User: How can a nanobody grip a surface where greasy side chains on a helix and a neighbouring strand lie among charged ones? The target is an ATP-binding protein from Corynebacterium, possibly just one domain of it.

Target sequence: MASALEIRIGFVDNSRELSFSTGQSAQDVRETVEKALEANQTLVEFTDQKNRVFLVRTEAIAYVEIGAGTNRAVGFAGA

Starting nanobody: QVQLQESGGGLVQPGGSLRLSCAASGTIISRGFMGWYRQAPGKERELVASIFTDGSTTYAESVEGRFTISRDNVKNTLYLQMNSLKPEDTAMYYCRDMLRRSWGQGTQVTVSS

The predicted pose of the binder on its target:
């Protein structure tokens, strides 16, 4: 029960977070961010477990938080 | 505002060791994508080592096996342990919050016989 990661992306000057579950490994997430930074890409692309794609401005990212898998019981805002 | 302060540089003989430190404020290292860069005279800055929020690390081929990046999340401090130092490691070393694109002021490492 540990194939999915919870990803939270925080933004500069914005209190809202982007949150999603991904089937990618933490290494895959790191590589995605690293490549976007190295290539000076305007956008970084994230894909969730449902193959939805999120395009995020690279310069807007303040932090990336990686949580444990989805096996935690979280039944509040949209679990 | 992100503030990064490096320390621990100095003069060392080949084969020696140094440990660099980077104290951070205005950012939380455990949530960031942190890196050590270096710049030798007349060259561009290059990424030496990085650590991602999950604790995973990457290294430039030239330093792999000799350098170790780590962090202390309680002290909010980034480290670079440099072993088996070589003259080609001589450079100004910079701490960076790669997501925030913030740099420290740098600490000089000089490896000479």
């Amino acid at each position: 029960m540990a194939s999915a990661l919870e990803i939270r992306i925080g933004f500069v000057d914005n209190s809202r977070e982007l949150s999603f579950s991904t089937g990618q490994s933490a290494q895959d997430v790191r590589e995605t961010v690293e490549k976007a930074l190295e290539a000076n890409q305007t956008l970084v692309e994230f894909t969730d477990q449902k193959n939805r794609v999120f395009l995020v401005r690279t310069e807007a990212i303040a932090y990336v938080e990686i949580g444990a898998g989805t096996n935690r019981a979280v039944g509040f805002a949209g679990a | 505002q992100v503030q990064l302060q490096e320390s621990g540089g100095g003069l060392v003989q080949p084969g020696g060791s140094l440990r660099l430190s980077c104290a951070a404020s205005g950012t939380i290292i455990s949530r960031g994508f942190m890196g050590w860069y270096r710049q030798a005279p007349g060259k561009e800055r290059e990424l030496v080592a990085s650590i991602f929020t999950d604790g995973s690390t990457t290294y430039a081929e030239s330093v792999e096996g000799r350098f170790t990046i780590s962090r202390d999340n309680v002290k909010n401090t980034l480290y670079l342990q440099m072993n088996s130092l070589k003259p080609e490691d001589t450079a100004m070393y910079y701490c960076r919050d790669m997501l925030r694109r913030s740099w420290g002021q740098g600490t000089q490492v000089t490896v000479s016989s």

Expert: It has to cover the nonpolar patch without burying charges unpaired. Every structure and binding outcome here is computed, not measured. Numbering runs sequentially along each chain, with no antibody scheme. Each mutant is compared with the parent, the best design so far.

User: Could F52Y, in CDR2, give the binder a tighter hold on the target?

Expert: No, the predicted hold is looser, so the parent stays. Binder Phe52 lies against target Val29, Arg30, Val33 and Ile66. The mutant cannot be placed reliably, so I can only infer that a hydroxyl suits this largely nonpolar spot poorly.

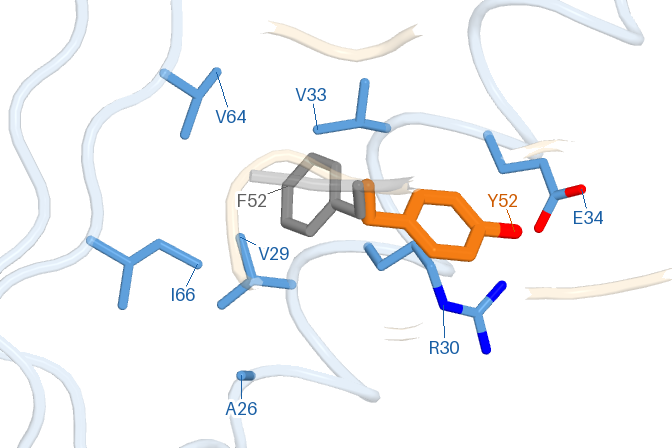
F52Y laid onto the parent's pose near target Val29, Arg30, Val33 and Ile66, with the old side chain gray, the new one orange and target residues blue. Each close-up shows one of several predicted models, with close polar atoms joined by dashes; a bond that most other predictions lack is treated as absent in the text.

User: What happens to binding when the binder carries I28D, F33L, S56A and L99F together?

Expert: Predicted binding improves, and this mutant becomes the parent. In CDR3, Leu99 touched target Ile61 and Tyr63, while Phe99 also reaches Val33, Leu37, Ala62 and Val64, bridging helix and strand. In CDR1, Phe33 rested on the target helix, which Leu33 only grazes. In CDR2, Ala56 trades serine's hydrogen bond to target Arg30 for simple contact. Position 28 stays clear of the target.

Binder Ser50 gains a hydrogen bond to target Glu34, and binder Asp54 a salt bridge to Arg30. Binder Arg31 loses its backbone bond to target Val64, and contacts with target Ala26 and Val29 go too. No single substitution can take the credit.

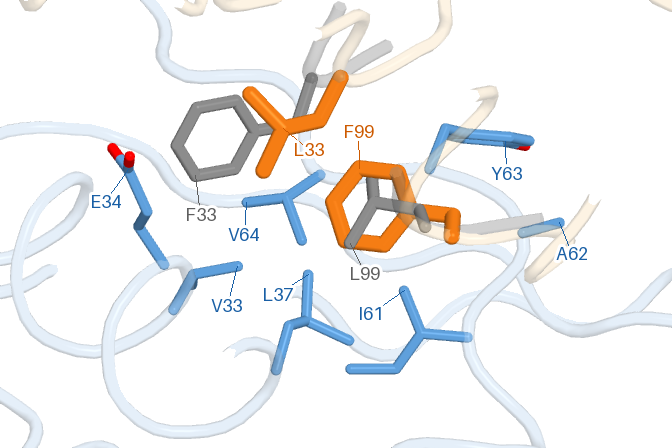
L99F and F33L beside target Val33, Leu37, Ile61 and Tyr63.

User: Does F52D sacrifice binding strength?

Expert: Yes, a great deal of predicted strength is lost. The parent's Phe52 covers target Arg30, Val33, Val64 and Ile66, whereas the mutant has no dependable modelled position. Aspartate probably leaves that patch uncovered and is costly to bury, even near an arginine.

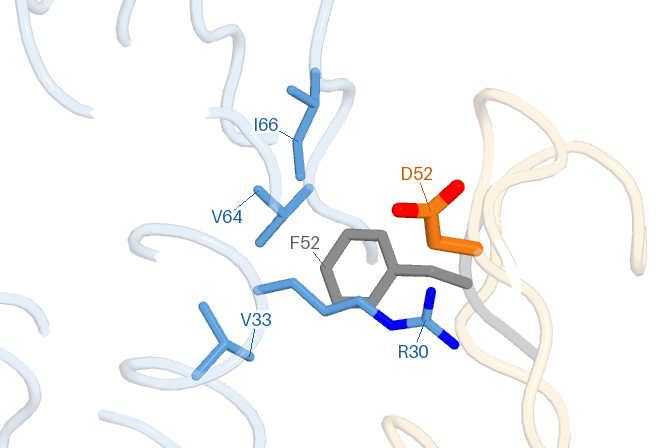
F52D with target Arg30, Val33, Val64 and Ile66.

User: Could F52Y tighten the hold in this parent?

Expert: No, the modelled hold is looser again. Tyr52 touches target Arg30 and hydrogen-bonds to its backbone, but gives up Val33, Val64 and Ile66. The new bond apparently does not repay the lost nonpolar contact.

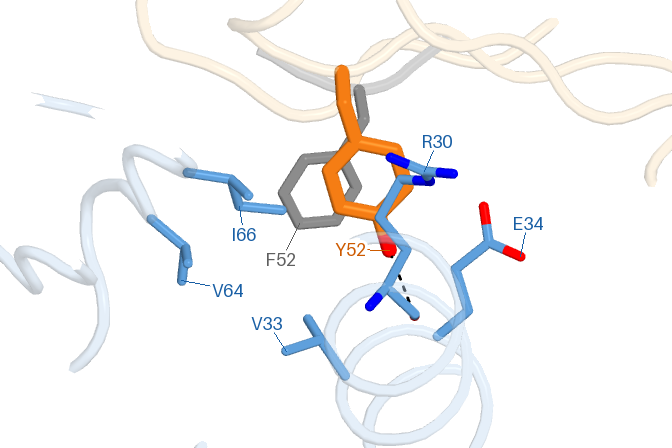
F52Y near target Arg30, Val33, Val64 and Ile66.

User: What happens to binding with R101T, in CDR3?

Expert: It is expected to stay level, so the parent is kept. Binder Arg101 hydrogen-bonds to target Thr58 and leans on Glu59, and threonine keeps neither contact. They seem to add little, perhaps because water competes for them.

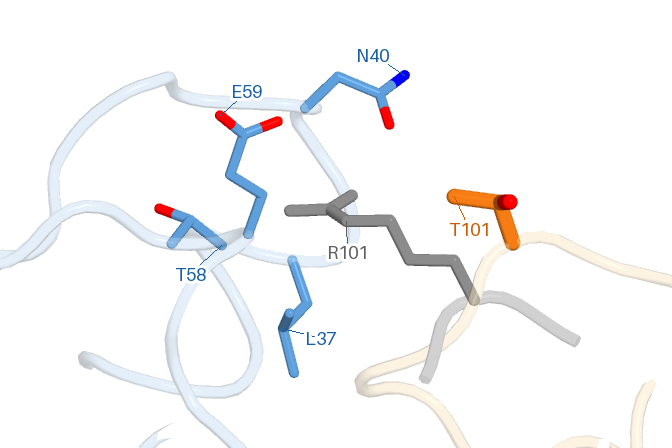
R101T near target Thr58 and Glu59.

User: Does R100S, next door, sacrifice strength?

Expert: No, predicted strength is preserved, though without a gain to carry forward. Binder Arg100 only brushes target Val12, and serine makes no lasting contact, while binder Met98 picks up target Leu37. There was apparently little to lose.

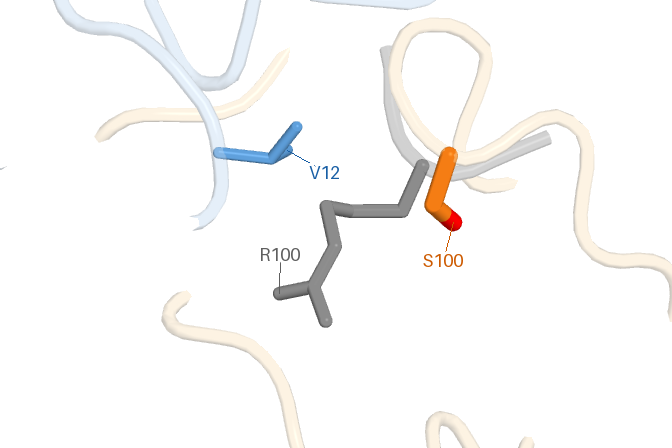
R100S near target Val12.

User: Could F99I give a tighter hold?

Expert: No, the computed hold is looser. Binder Ile99 keeps target Ile61, Ala62 and Tyr63 but loses Val33, Leu37 and Val64. Being hydrophobic seems insufficient here: like the original leucine, isoleucine lacks the ring's reach to the helix.

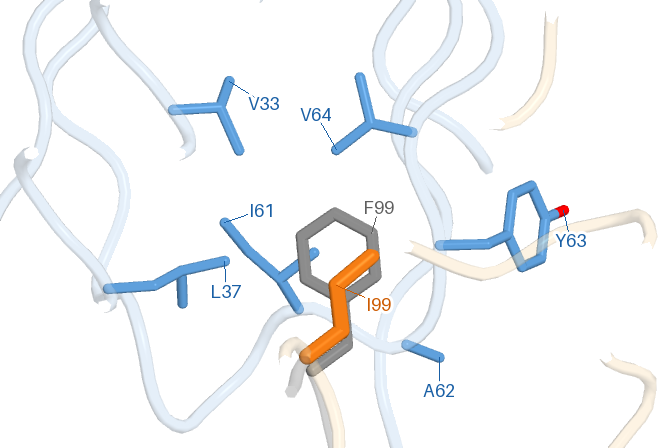
F99I among target Val33, Leu37, Ile61 and Tyr63.

User: What happens when the binder carries F99Y?

Expert: Predicted binding stays level, and Phe99 is retained. Tyr99 touches the same target residues, which supports the idea that a ring of this size matters. Binder Phe52 does lose target Val33, Val64 and Ile66, and the contacts don't explain why that carries no clear cost.

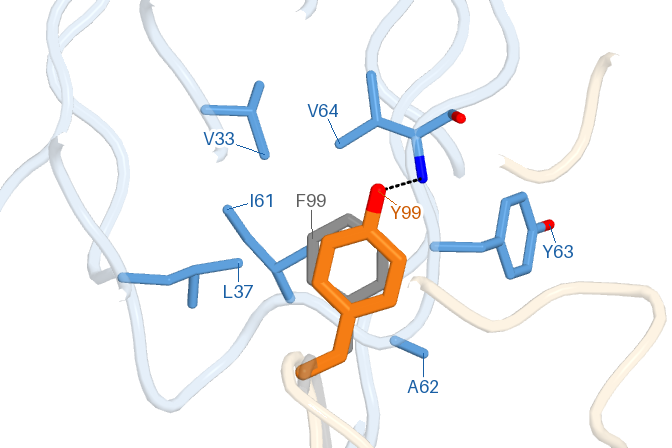
F99Y among target Val33, Leu37, Ile61 and Tyr63.

User: Does R31W, in CDR1, sacrifice strength?

Expert: No, modelled strength is preserved, and the parent stands. Binder Arg31 rests on target Tyr63 and forms a salt bridge with Glu65. Tryptophan lies against both, and binder Met98 gains target Leu37. Broad contact may be standing in for the charge pair.

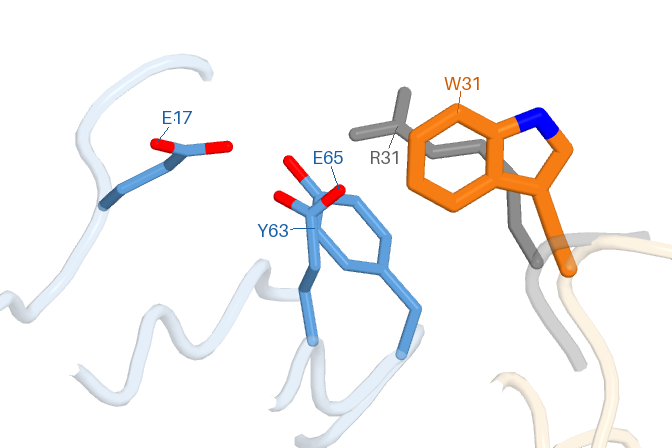
R31W beside target Tyr63 and Glu65.

User: Could T53G, in CDR2, give a tighter hold?

Expert: Yes, the predicted hold is tighter, making this the new parent. Binder Thr53 hydrogen-bonded to the backbone of target Val64, while glycine has no persistent contact, so the contacts don't explain the gain. Glycine might let the loop settle more comfortably.

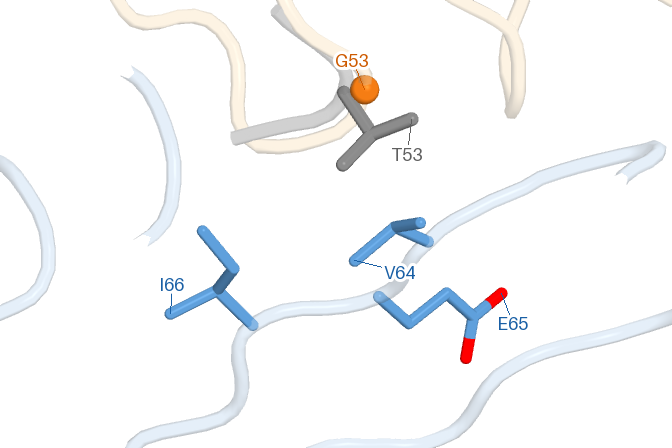
T53G near target Val64, Glu65 and Ile66.

User: What happens to binding with F52L?

Expert: It is predicted to deteriorate, so Phe52 stays. Leu52 keeps target Arg30, Val64 and Ile66 but exchanges Val33 for Val29. Binder Arg31 and Thr57 gain backbone hydrogen bonds to target Val64 and Gln27 respectively, and binder Leu33 meets target Val33. However, binder Asp54 loses its salt bridge to Arg30. The smaller side chain seems to shift the fit unfavorably.

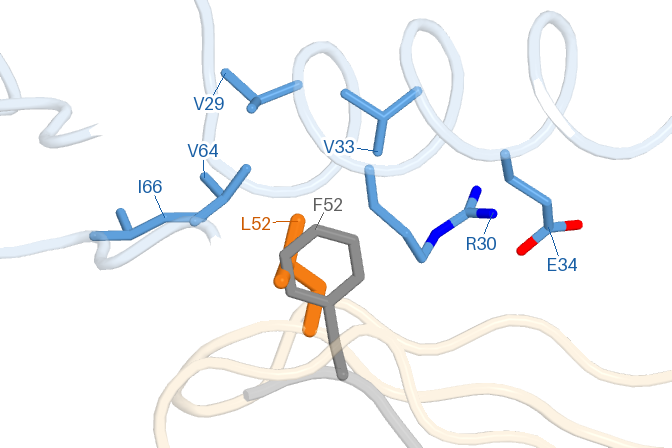
F52L among target Val29, Arg30, Val33, Val64 and Ile66.

User: Does M98R, in CDR3, sacrifice strength?

Expert: No, computed strength is preserved, and the parent is unchanged. Binder Met98 lies against target Glu38, whereas arginine forms salt bridges with Glu34 and Glu38. The cost of stripping water from those charges may cancel their attraction.

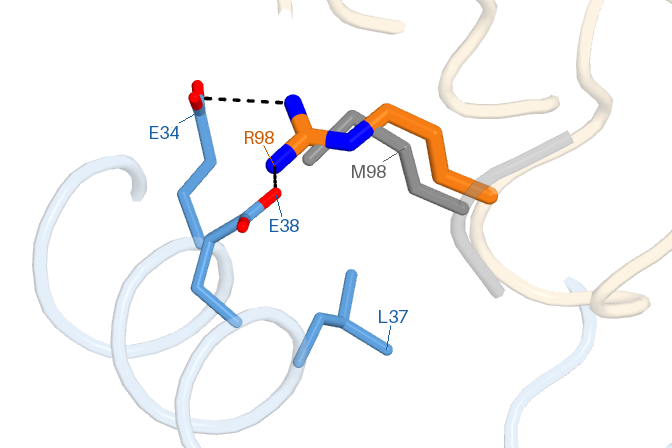
M98R near target Glu34, Leu37 and Glu38.

User: Could G32Y, in CDR1, tighten the hold?

Expert: No, the predicted hold is far looser. Binder Gly32 just skims target Ala62. Tyrosine reaches target Tyr63, but binder Phe52 loses Val64 and Phe99 loses Ala62. The bulky ring probably crowds the interface, and ending a close approach between positively charged binder Arg31 and target Arg8 doesn't compensate.

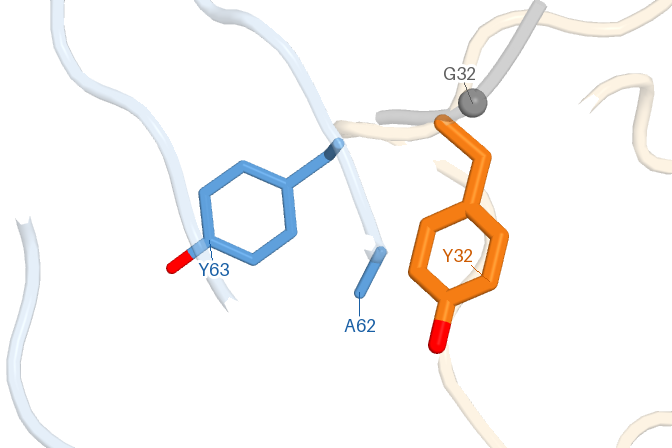
G32Y beside target Ala62 and Tyr63.

User: What happens with G32S?

Expert: Binding is expected to improve, and this mutant becomes the parent. Binder Ser32 skims target Ala62 as glycine did, and binder Arg31 loses a hydrogen bond to target Tyr63, so contacts don't account for the result. Serine may steady the loop while being small enough to fit.

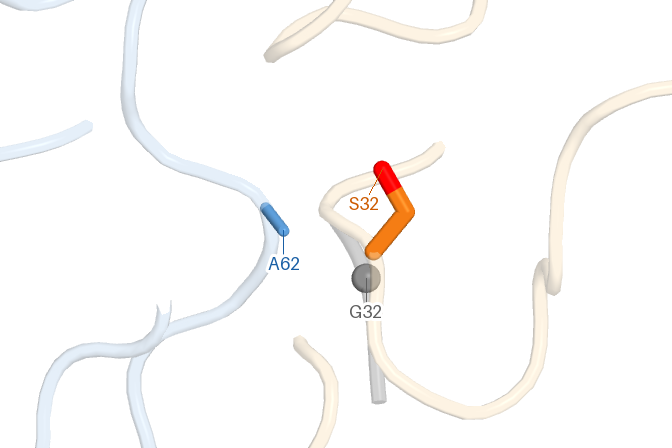
G32S beside target Ala62.

User: Does R101N sacrifice strength?

Expert: No, predicted strength is preserved, and the parent remains. Asparagine drops binder Arg101's hydrogen bond to target Thr58 and forms nothing lasting, while binder Met98 gains target Leu37. As with threonine, that bond looks dispensable.

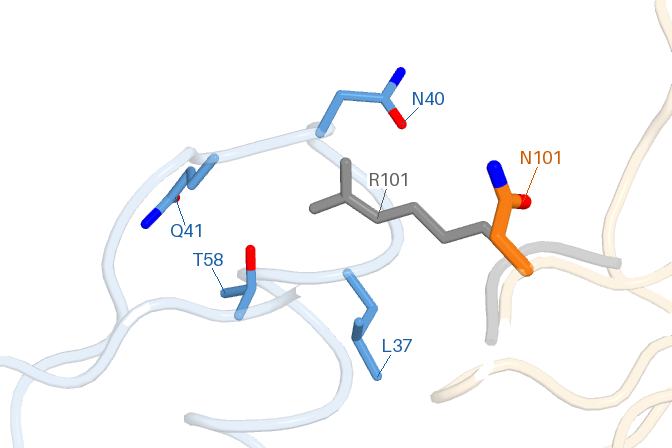
R101N near target Leu37, Gln41 and Thr58.

User: Could R31L, L33Y, F99W and R100K together give a tighter hold?

Expert: No, the modelled hold is far looser, and the mutant is dropped. In the parent, Arg31 engages target Tyr63 and Glu65, Leu33 touches Glu34, Phe99 spans helix and strand, and Arg100 meets Val12 and the Glu59 backbone. The mutant's placement is too uncertain to assign new contacts. Enlarging both 33 and 99 may overfill the interface, but no substitution can be singled out.

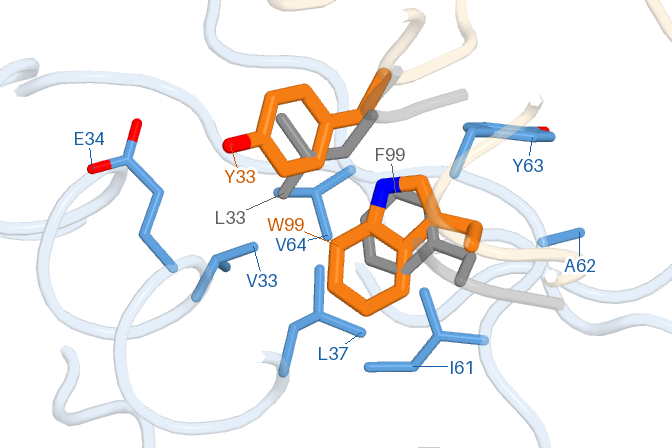
F99W and L33Y near target Val33, Glu34, Leu37 and Tyr63.

User: Which design comes out best overall?

Expert: The one carrying I28D, G32S, F33L, T53G, S56A and L99F. It is predicted to bind far better than the start, with a confidently modelled interface.

Its sequence is: QVQLQESGGGLVQPGGSLRLSCAASGTDISRSLMGWYRQAPGKERELVASIFGDGATTYAESVEGRFTISRDNVKNTLYLQMNSLKPEDTAMYYCRDMFRRSWGQGTQVTVSS

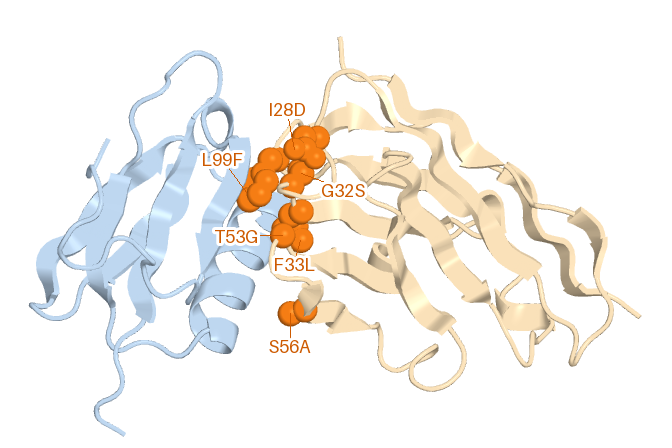
The whole final complex, with the target pale blue, the binder pale orange and side chains that differ from the start as orange spheres.

User: So what does this target want from a binder?

Expert: The predictions favor aromatic rings at binder positions 52 and 99, over the nonpolar patch between helix and strand. Position 52 prefers phenylalanine, against target Arg30, Val33, Val64 and Ile66. Position 99 takes phenylalanine or tyrosine, reaching from target Val33 and Leu37 to the stretch from Ile61 to Val64. Small residues are favored nearby: serine at 32 and glycine at 53.

Polar partners surround this core in the model. Binder Asp54 pairs with target Arg30, Ser50 with Glu34, and Tyr37 and Arg96 with Glu38, though none is tested alone. Binder positions 31, 98, 100 and 101 tolerate the single substitutions tried, and extra salt bridges from 98 bring no predicted gain.

The predictions argue against tyrosine, leucine and especially aspartate at 52, isoleucine at 99, a bulky ring at 32, and the combination of R31L, L33Y, F99W and R100K.